The binder covers a largely nonpolar surface of dimethyladenosine transferase from Actinomycetes, where a helical stretch offers isoleucine, valine and leucine side chains, and nearby strands and loops add aromatic rings and methionine.

Target sequence: MATVTNVDKGKHAISRRVTVATDANTLFDIVADPHRHSQLDGSGTVKDNVKGPTRLGPGDKFSVGMKQFGVPYKITSTVTEFVDDAERKVLEWQHPMGHRWRWELVQTGPTSTEVTESFLYDTAKSPKILEVLGQTKANSKGITATLEKLSSKYS

The starting design is a 67-residue minibinder with three helices and an acidic tail.

Starting sequence: EILERLNKYSREELVDIAREMQRLAPEVYGPSFYIPFDYDNIDDLKRQIIRYRSAFNGDDFDDEEEE

Co-folded model of the target and the binder:
């Protein structure tokens, strides 16, 4: 069973890494399709309010409508970095509040990929909001859970 | 828990956070959106901060969050 480990990406960054027993293309097909992101969290629910391309590319946008404690909201994110090389893939998008989510995939064998998921809030408009409200702690747990589910899916 | 976290902050600090959320709310909820904070009522301030906070994180993978 692969172990999720910390990666140091500096101040205002939470980054975790795991090795997943599949190729980078298979993983990138999931990560680059915002309509499939719910599969990473294990819900299985089709989210009718996800809008955007089925494969993100440079500068693309996608939107997710959500509801928390009865308050609806819609978040439109923009792709800020995109690399789709055979053995190395990067997908990064930026939230309207300025923080970024980043996926890095490095293929280490025919059925082995090193997956790094990062929450980068050095670019956030208010890192104080994220830290005071406990969102950085919640995102840290969410990253670990997501990577554990991903590793388990292909074990 | 988020309420226990908010209880650790002074009234002034919570007002500062609420004002930051209000300033940034149009970028998340739309240009006309206004969060109905009651700055004279600290318990209401905490409730509204809790109610509106998740959009400021905006994570597609937030089903796994523990609060």
């Amino acid at each position: 069973m692969a172990t999720v480990t910390n990666v140091d990406k500096g101040k205002h960054a939470i980054s975790r890494r795991v090795t997943v027993a599949t190729d980078a293309n298979t993983l990138f097909d999931i990560v680059a399709d915002p309509h499939r992101h719910s599969q990473l969290d294990g819900s299985g629910t089709v989210k009718d309010n996800v809008k955007g391309p089925t494969r993100l590319g440079p500068g693309d946008k996608f939107s997710v409508g959500m509801k928390q404690f009865g308050v609806p909201y819609k978040i439109t994110s923009t792709v800020t970095e995109f690399v789709d090389d055979a053995e190395r893939k990067v997908l990064e998008w930026q939230h309207p509040m300025g923080h970024r989510w980043r996926w890095e995939l490095v293929q280490t064998g025919p059925t082995s990929t090193e997956v790094t998921e990062s929450f980068l809030y050095d670019t956030a408009k208010s890192p104080k909001i994220l830290e005071v409200l406990g969102q950085t702690k919640a995102n840290s747990k969410g990253i670990t859970a997501t990577l554990e589910k991903l590793s388990s899916k292909y074990s | 828990e988020i309420l226990e976290r908010l209880n650790k902050y002074s009234r002034e600090e919570l007002v500062d956070i609420a004002r930051e959320m209000q300033r940034l709310a149009p970028e998340v909820y739309g240009p006309s959106f206004y969060i109905p904070f009651d700055y004279d009522n600290i318990d209401d301030l905490k409730r509204q901060i809790i109610r509106y906070r998740s959009a400021f994180n905006g994570d597609d993978f937030d089903d796994e969050e523990e609060e």

Nothing here is measured: the structures and the effects on binding are all computed. Each variant makes changes to the working design, the best binder so far, and they carry forward only if it ranks better. Residues belong to the binder unless identified as the target's.

## Variant 1

Tyr9 lies against target Val132, and Ala55, in the third helix, against target Tyr73. What does Y9M+A55M do?

Prediction: It ranks better and becomes the working design. The binder shifts, with Met9 grazing target Val132 and Met55 just reaching target Ile75, His95 and Met97. Phe56 gains packing against target Leu130 and Leu133, so the benefit may lie in the overall fit.

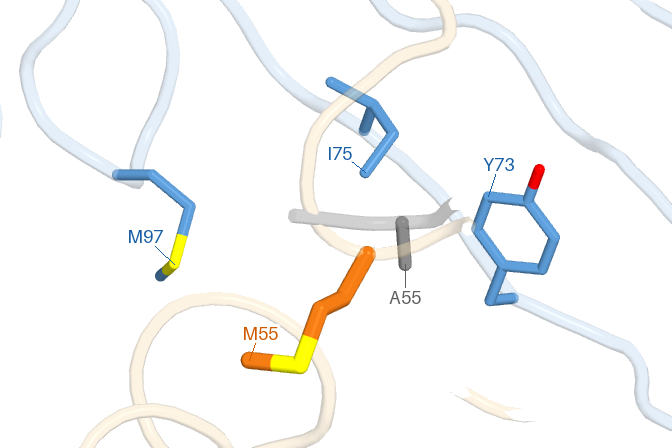
A55M, with the old side chain gray, the new one orange, and target Tyr73, Ile75 and Met97 blue. These views use one predicted model apiece and draw its polar contacts as dashes; some don't hold up in repeat predictions, and the text doesn't count them.

## Variant 2

In the tail, Asp59 hydrogen-bonds to target Ser77, Trp93 and Trp101, while Glu65 has no steady partner. How does D59V+E65D fare?

Prediction: This is a poorer predicted binder, with no reliable placement. Valine's side chain cannot form hydrogen bonds, which probably matters while the tail sits here.

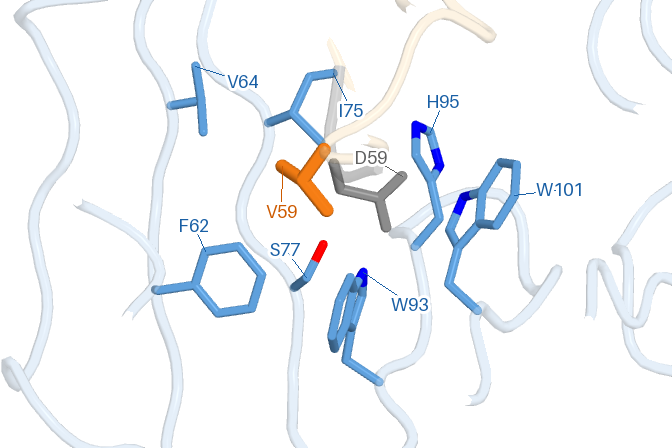
D59V near target Ser77, Trp93, His95 and Trp101.

## Variant 3

Arg5 touches target Gly134, Ile17 meets target Val132 and Leu133, and Asp63 has a backbone hydrogen bond with target Asp41. What comes of R5F+I17L+D63L?

Prediction: It ranks far worse, and its position is uncertain. Trading two charged residues for greasy ones may be responsible, but the three effects cannot be separated.

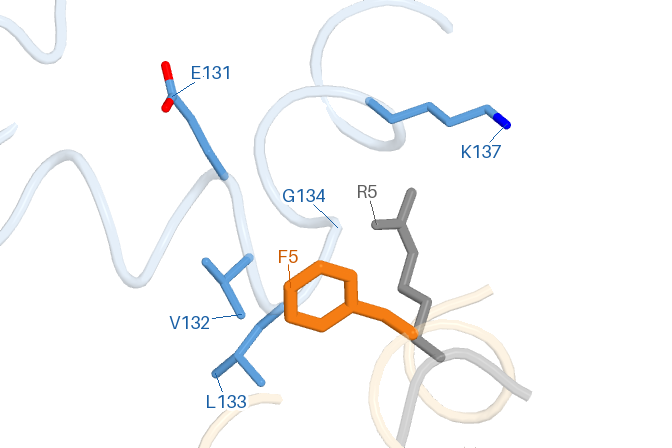
R5F overlaid on the earlier pose, near target Val132, Gly134 and Lys137.

## Variant 4

Ile2 rests on target Leu133, Asp59 has its hydrogen bonds, and Glu64 makes no lasting contact. Does I2K+D59R+E64D help or hurt?

Prediction: The variant is predicted to bind more weakly. In a shifted pose, Lys2 only brushes target Leu133, while Arg59 lies against target Trp101 and forms a salt bridge with target Glu117. That bridge apparently cannot repay the lost hydrogen bonds and packing.

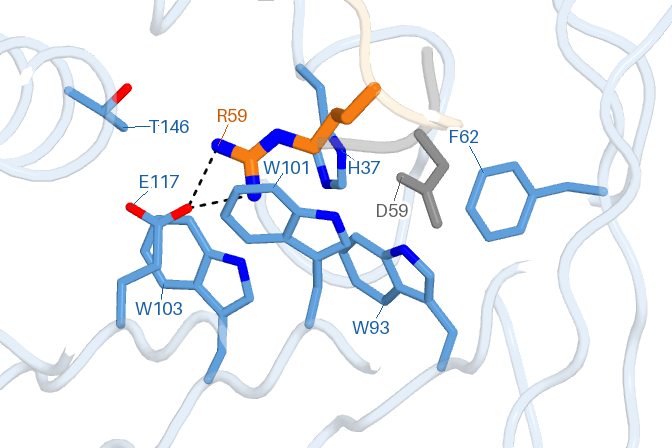
D59R near target Trp93, Trp101 and Glu117.

## Variant 5

Ile2 contacts target Leu133, and Tyr52, in the third helix, contacts target Val71. What if I2V+Y52A shrinks both?

Prediction: The ranking is about the same. Val2 skims target Leu133, and Ala52, Phe33 and Ile35 settle against target Phe69, perhaps offsetting the lost bulk.

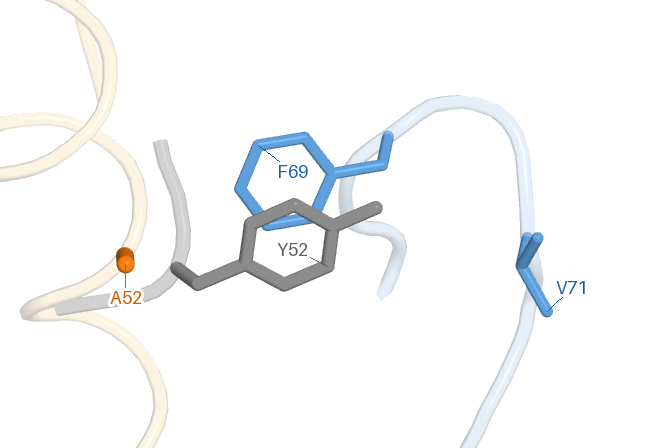
Y52A beside target Phe69 and Val71.

## Variant 6

Asp59 also nestles against target Phe62 and His95, whereas Glu64 is unattached. How do the hydrophobic replacements D59L+E64W perform?

Prediction: They rank worse, leaving no dependable pose. Leucine resembles aspartate in shape, which suggests that this site needs the polar group, though Trp64 could share the blame.

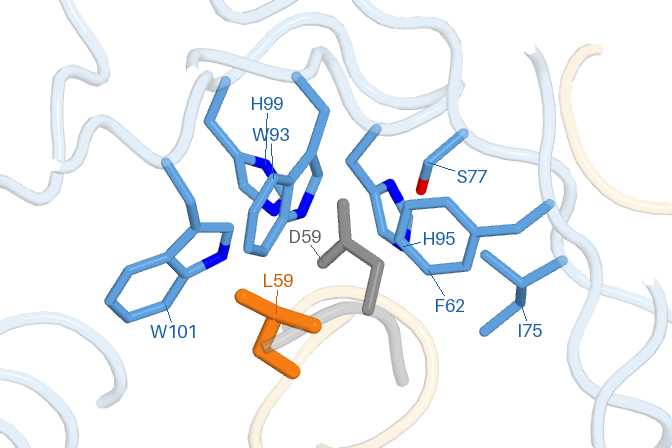
D59L near target Phe62, Ser77, Trp93 and Trp101.

## Variant 7

Arg5 touches target Gly134, Phe61 sits among target Val31, His37, Leu40, Trp93 and Trp103, and Asp62 grazes target Asp41. What follows from R5P+F61L+D62N?

Prediction: Binding is predicted to be weaker, and the placement is unresolved. Proline may disturb the first helix, and leucine may fill the aromatic ring's space poorly.

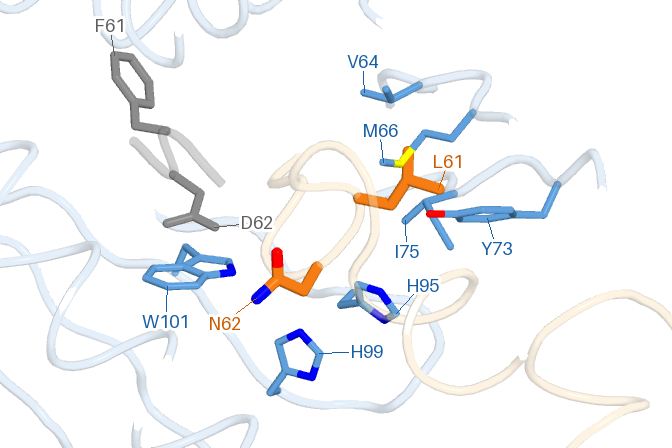
F61L+D62N overlaid on the earlier pose, with target Tyr73, His95 and Trp101.

## Variant 8

Glu27, in the second helix, lies against target Met97 and Lys125. Asp62 makes only glancing contacts and Glu65 no steady ones. Where does E27L+D62G+E65A rank?

Prediction: Far worse, with no trustworthy pose to inspect. Losing a negative charge beside target Lys125 is one possible cause, and a floppier, less acidic tail is another.

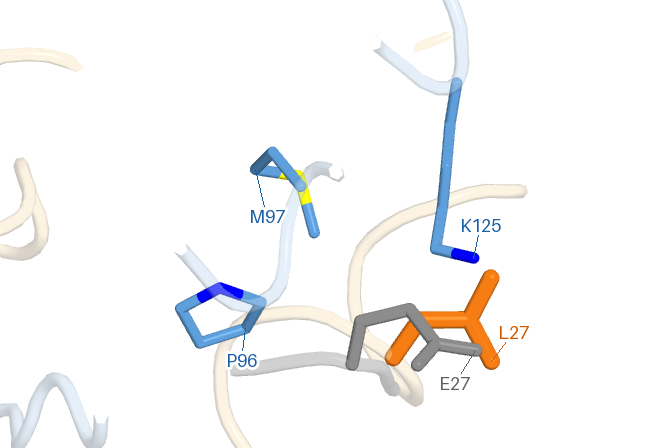
E27L overlaid on the earlier pose, beside target Pro96, Met97 and Lys125.

## Variant 9

In the second helix, Ile17 meets target Val132 and Leu133, while Ala25 has no regular target contact. What is the effect of I17L+A25V?

Prediction: This is a better predicted binder, and both changes are kept. Leu17 holds target Val132, and Val25 still lacks a partner. The pose shifts, bringing Val28 onto target Pro96 and Lys125 and Phe33 onto target Tyr73, which may explain the gain. Evidently I17L, also in variant 3, is not always harmful.

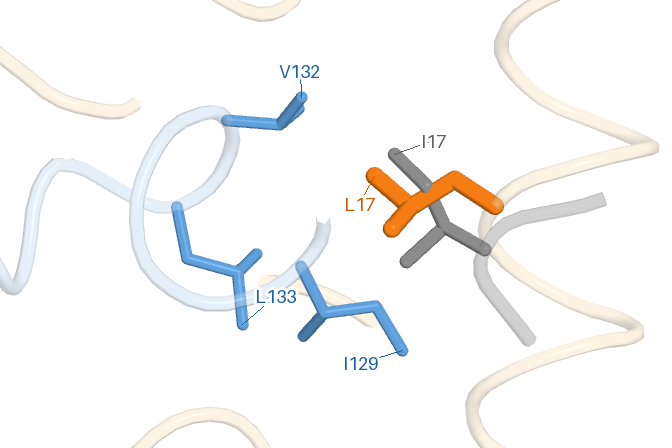
I17L beside target Ile129, Val132 and Leu133.

## Variant 10

Phe56, in the third helix, spans target Met97, Ile129 and Leu133, while Phe61 now has no stable contact. How does F56V+F61I compare?

Prediction: It ranks far worse and cannot be placed with confidence. Valine is probably too short to bridge the nonpolar patch under Phe56.

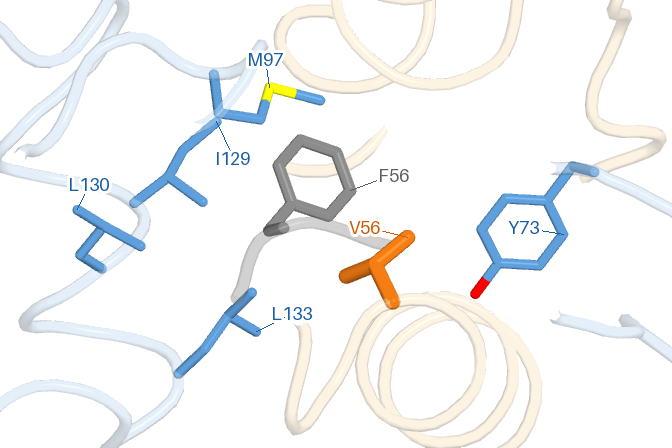
F56V overlaid on the earlier pose, with target Met97, Ile129 and Leu133.

## Variant 11

Ile2 still rests on target Leu133, but neither Glu1 nor Asp59 has a steady partner in the current pose. What does E1G+I2V+D59V bring?

Prediction: It is predicted to bind more tightly and becomes the working design. The binder moves again: Val2 keeps target Leu133, Val59 meets target Thr45, and Arg5 hydrogen-bonds to the backbone of target Val132. Unlike in variant 2, D59V has no hydrogen bonds to break, which likely makes it affordable, though no single change can claim the gain.

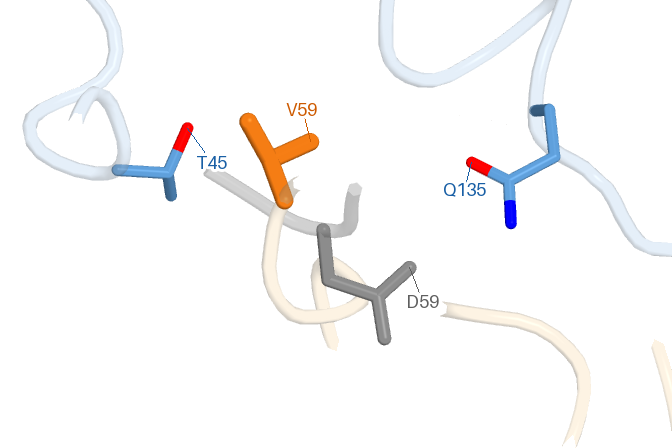
D59V with target Thr45 and Gln135.

## Variant 12

Arg5 has that new hydrogen bond, Glu20 leans on target Ile129, and Phe56 covers target Met97 and Ile129. What happens with R5G+E20L+F56L?

Prediction: The result is a far poorer predicted binder with no clear pose. Glycine cannot supply arginine's bond and may loosen the helix, while leucine offers less surface than phenylalanine. Any of the three changes could contribute.

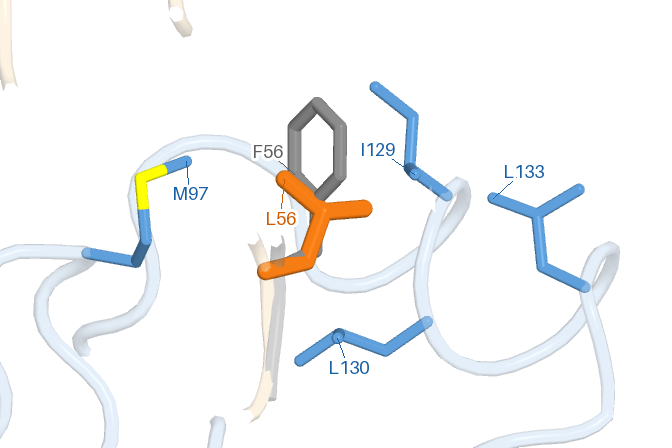
F56L near target Met97, Ile129, Leu130 and Leu133.

## Variant 13

In the third helix, Ile49 brushes target Leu133, and Arg51 contacts target Phe69 and makes a backbone hydrogen bond with target Gln68. Glu65 grazes target Lys137. How does I49M+R51A+E65D do?

Prediction: It ranks better, and all three changes carry forward. Met49 and Ala51 keep the old contacts, as a backbone bond needs no long side chain, while Asp65 comes free. The gain may be indirect, since Arg5, Leu6 and Leu17 add packing against target Val132, Leu133 and Lys128, respectively.

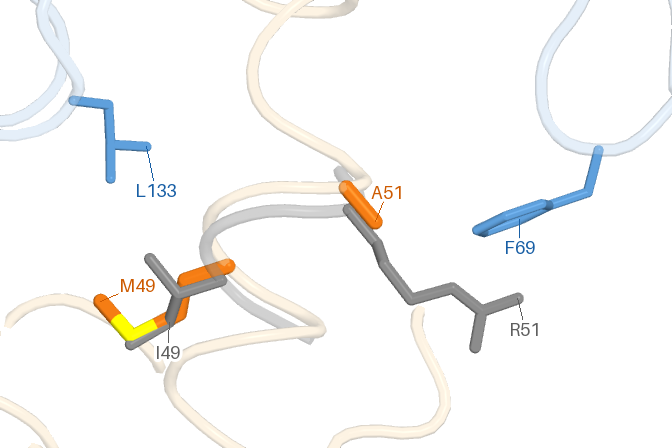
I49M+R51A with target Phe69 and Leu133.

## Variant 14

Val25 just reaches target Met97, and Phe61 now lies across target Gly134, Gln135 and Ala138. Does enlarging both with V25I+F61Y matter?

Prediction: Predicted binding is essentially unchanged. Ile25 remains a light contact, and Tyr61 keeps only target Ala138. The added atoms seem to find little to do.

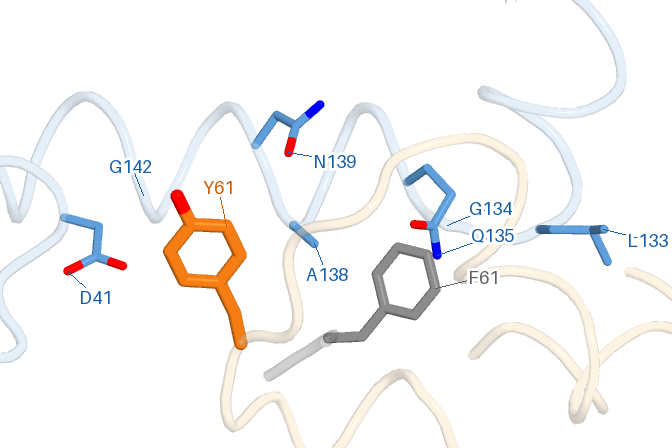
F61Y near target Gly134, Gln135 and Ala138.

## Variant 15

Met49 skims target Leu133, while Arg53 presses against it and forms a backbone hydrogen bond with target Gln135. What about M49I+R53Y?

Prediction: The pair ranks far worse, without a convincing pose. Earlier working designs tolerate Ile49, so suspicion falls on Tyr53, whose rigid ring may not fit where flexible arginine does.

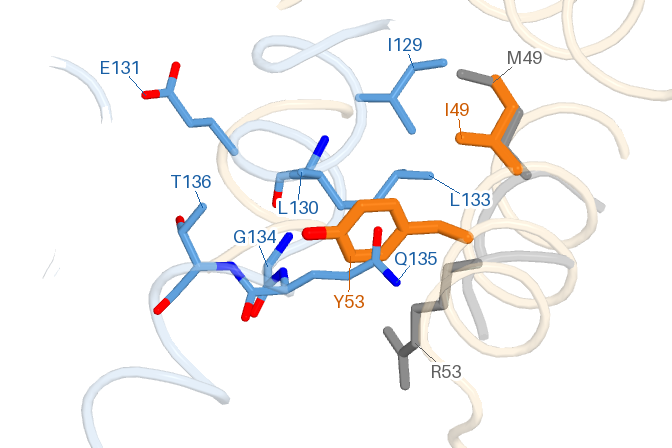
M49I+R53Y overlaid on the earlier pose, near target Leu133, Gly134 and Gln135.

## Variant 16

Asn57 touches target Gln135 and hydrogen-bonds to target Asn139. Phe61 covers target Gly134, Gln135 and Ala138, and Glu64 grazes target Lys141. Where does N57D+F61Y+E64D land?

Prediction: About level with the working design. Asp57 keeps its partners and adds a hydrogen bond to target His99, but Tyr61 and Asp64 make less contact, so the effects may cancel.

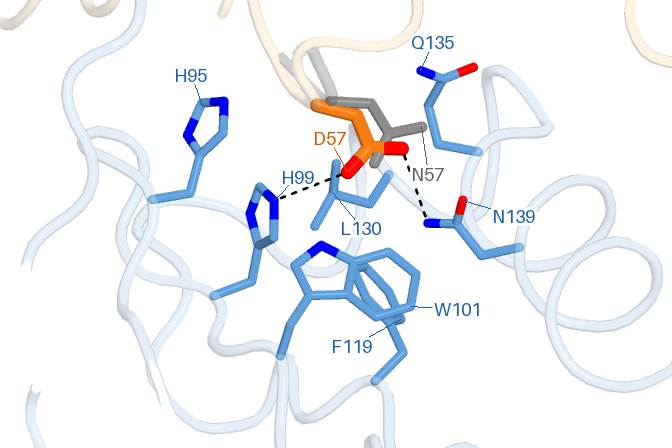
N57D near target His99, Gln135 and Asn139.

## Variant 17

Val28 sits against target Pro96, Met97 and Lys125, Arg53 contacts target Leu133 and Gln135, and Asp60 has a backbone hydrogen bond with target Thr45. What does V28M+R53H+D60Q yield?

Prediction: A poorer predicted binder. His53 preserves arginine's contacts, but Met28 loses target Lys125, and Gln60 leaves target Thr45 for target Trp93 and Trp101. Phe61 also slips off target Ala138, so a displaced tail may be part of the cost.

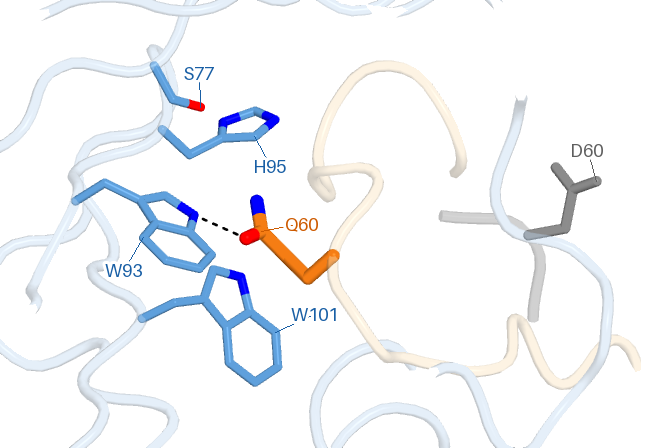
D60Q with the old binder overlaid on the new pose, near target Trp93 and Trp101.

## Variant 18

Phe56 covers target Met97 and Ile129, and Gly58 lightly touches target Met66, Ile75 and His95. How does F56Q+G58I fare?

Prediction: It is predicted to bind far more weakly. Gln56 touches the same residues and Ile58 lies against target Ile75 and His95, so these contacts alone do not explain the drop. Burying a polar amide on a greasy patch is a plausible penalty, as is losing glycine's flexibility.

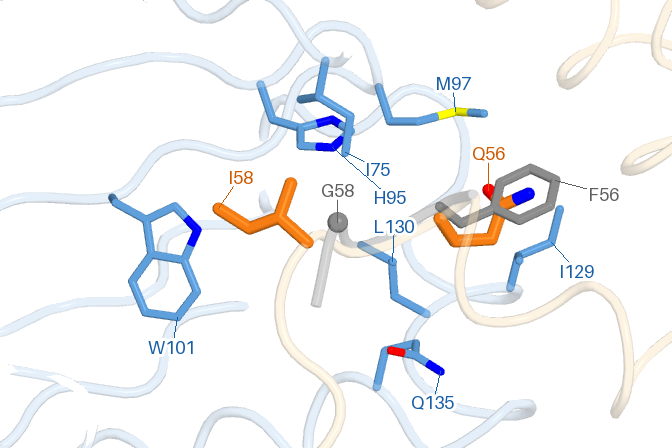
F56Q+G58I with target Ile75, His95, Met97 and Ile129.

## Variant 19

Ile42, in the third helix, has no steady target partner, while Asn57 contacts target Gln135 and Asn139. What do two more acids, I42D+N57D, do?

Prediction: The ranking hardly moves. Asp42 finds no partner, and Asp57 again bonds to target His99. The cost of stripping water from a charged group may offset that bond.

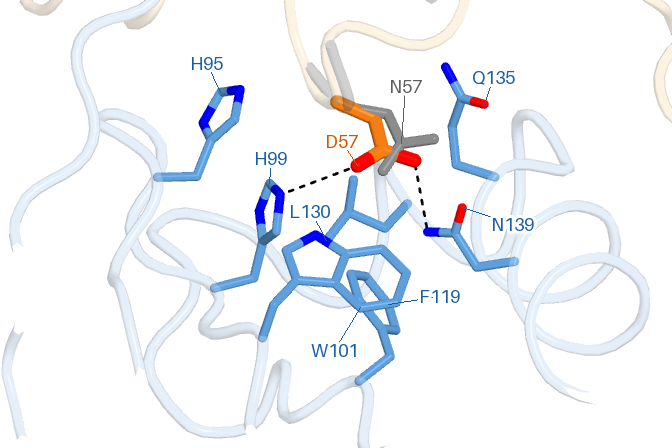
N57D beside target His99, Trp101, Gln135 and Asn139.

## What this target wants

The best design is variant 13, which ranks far better than the start and has a confidently predicted interface. It carries E1G+I2V+Y9M+I17L+A25V+I49M+R51A+A55M+D59V+E65D.

Final sequence: GVLERLNKMSREELVDLAREMQRLVPEVYGPSFYIPFDYDNIDDLKRQMIAYRSMFNGVDFDDEDEE

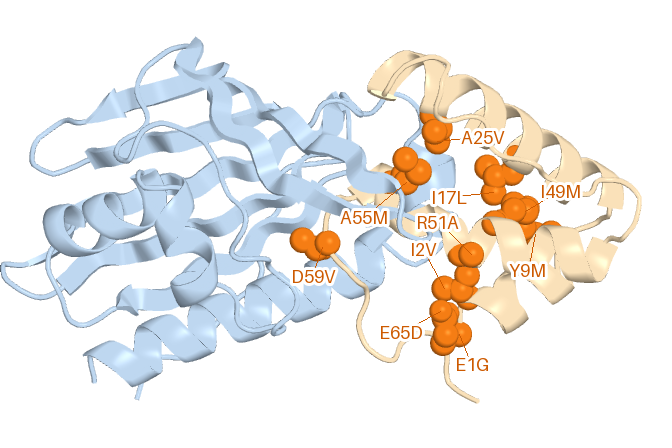
The final complex, with the target pale blue, the binder pale orange, and side chains that differ from the start as orange spheres.

The predictions favor nonpolar cover for target Ile129, Val132 and Leu133, supplied by Val2, Leu6, Leu17 and Met21, with Leu24 and Val28 on target Met97. They favor an aromatic Phe56 bridging target Met97 and Ile129, and long, polar Arg5 and Arg53 along the target helix. Every variant replacing one of those three ranks worse, far worse for Phe56, although other changes always come along.

Around target Gln68, Phe69 and Tyr73, the modelled interface uses a small Ala51, a hydrogen-bonding Ser54, and packing from Tyr29, Phe33, Tyr52 and Met55, though an earlier pose tolerates alanine at 52. Position 57 accepts asparagine or aspartate for bonding to target Asn139.

The predictions argue against a smaller or polar residue at 56, helix breakers at 5, rings at 53, and removing tail hydrogen bonds while they are in use. The tail changes partners as the binder shifts, so choose its side chains for the current pose: aspartate is favored at 59 while it holds a polar network, and valine is acceptable once that network is gone.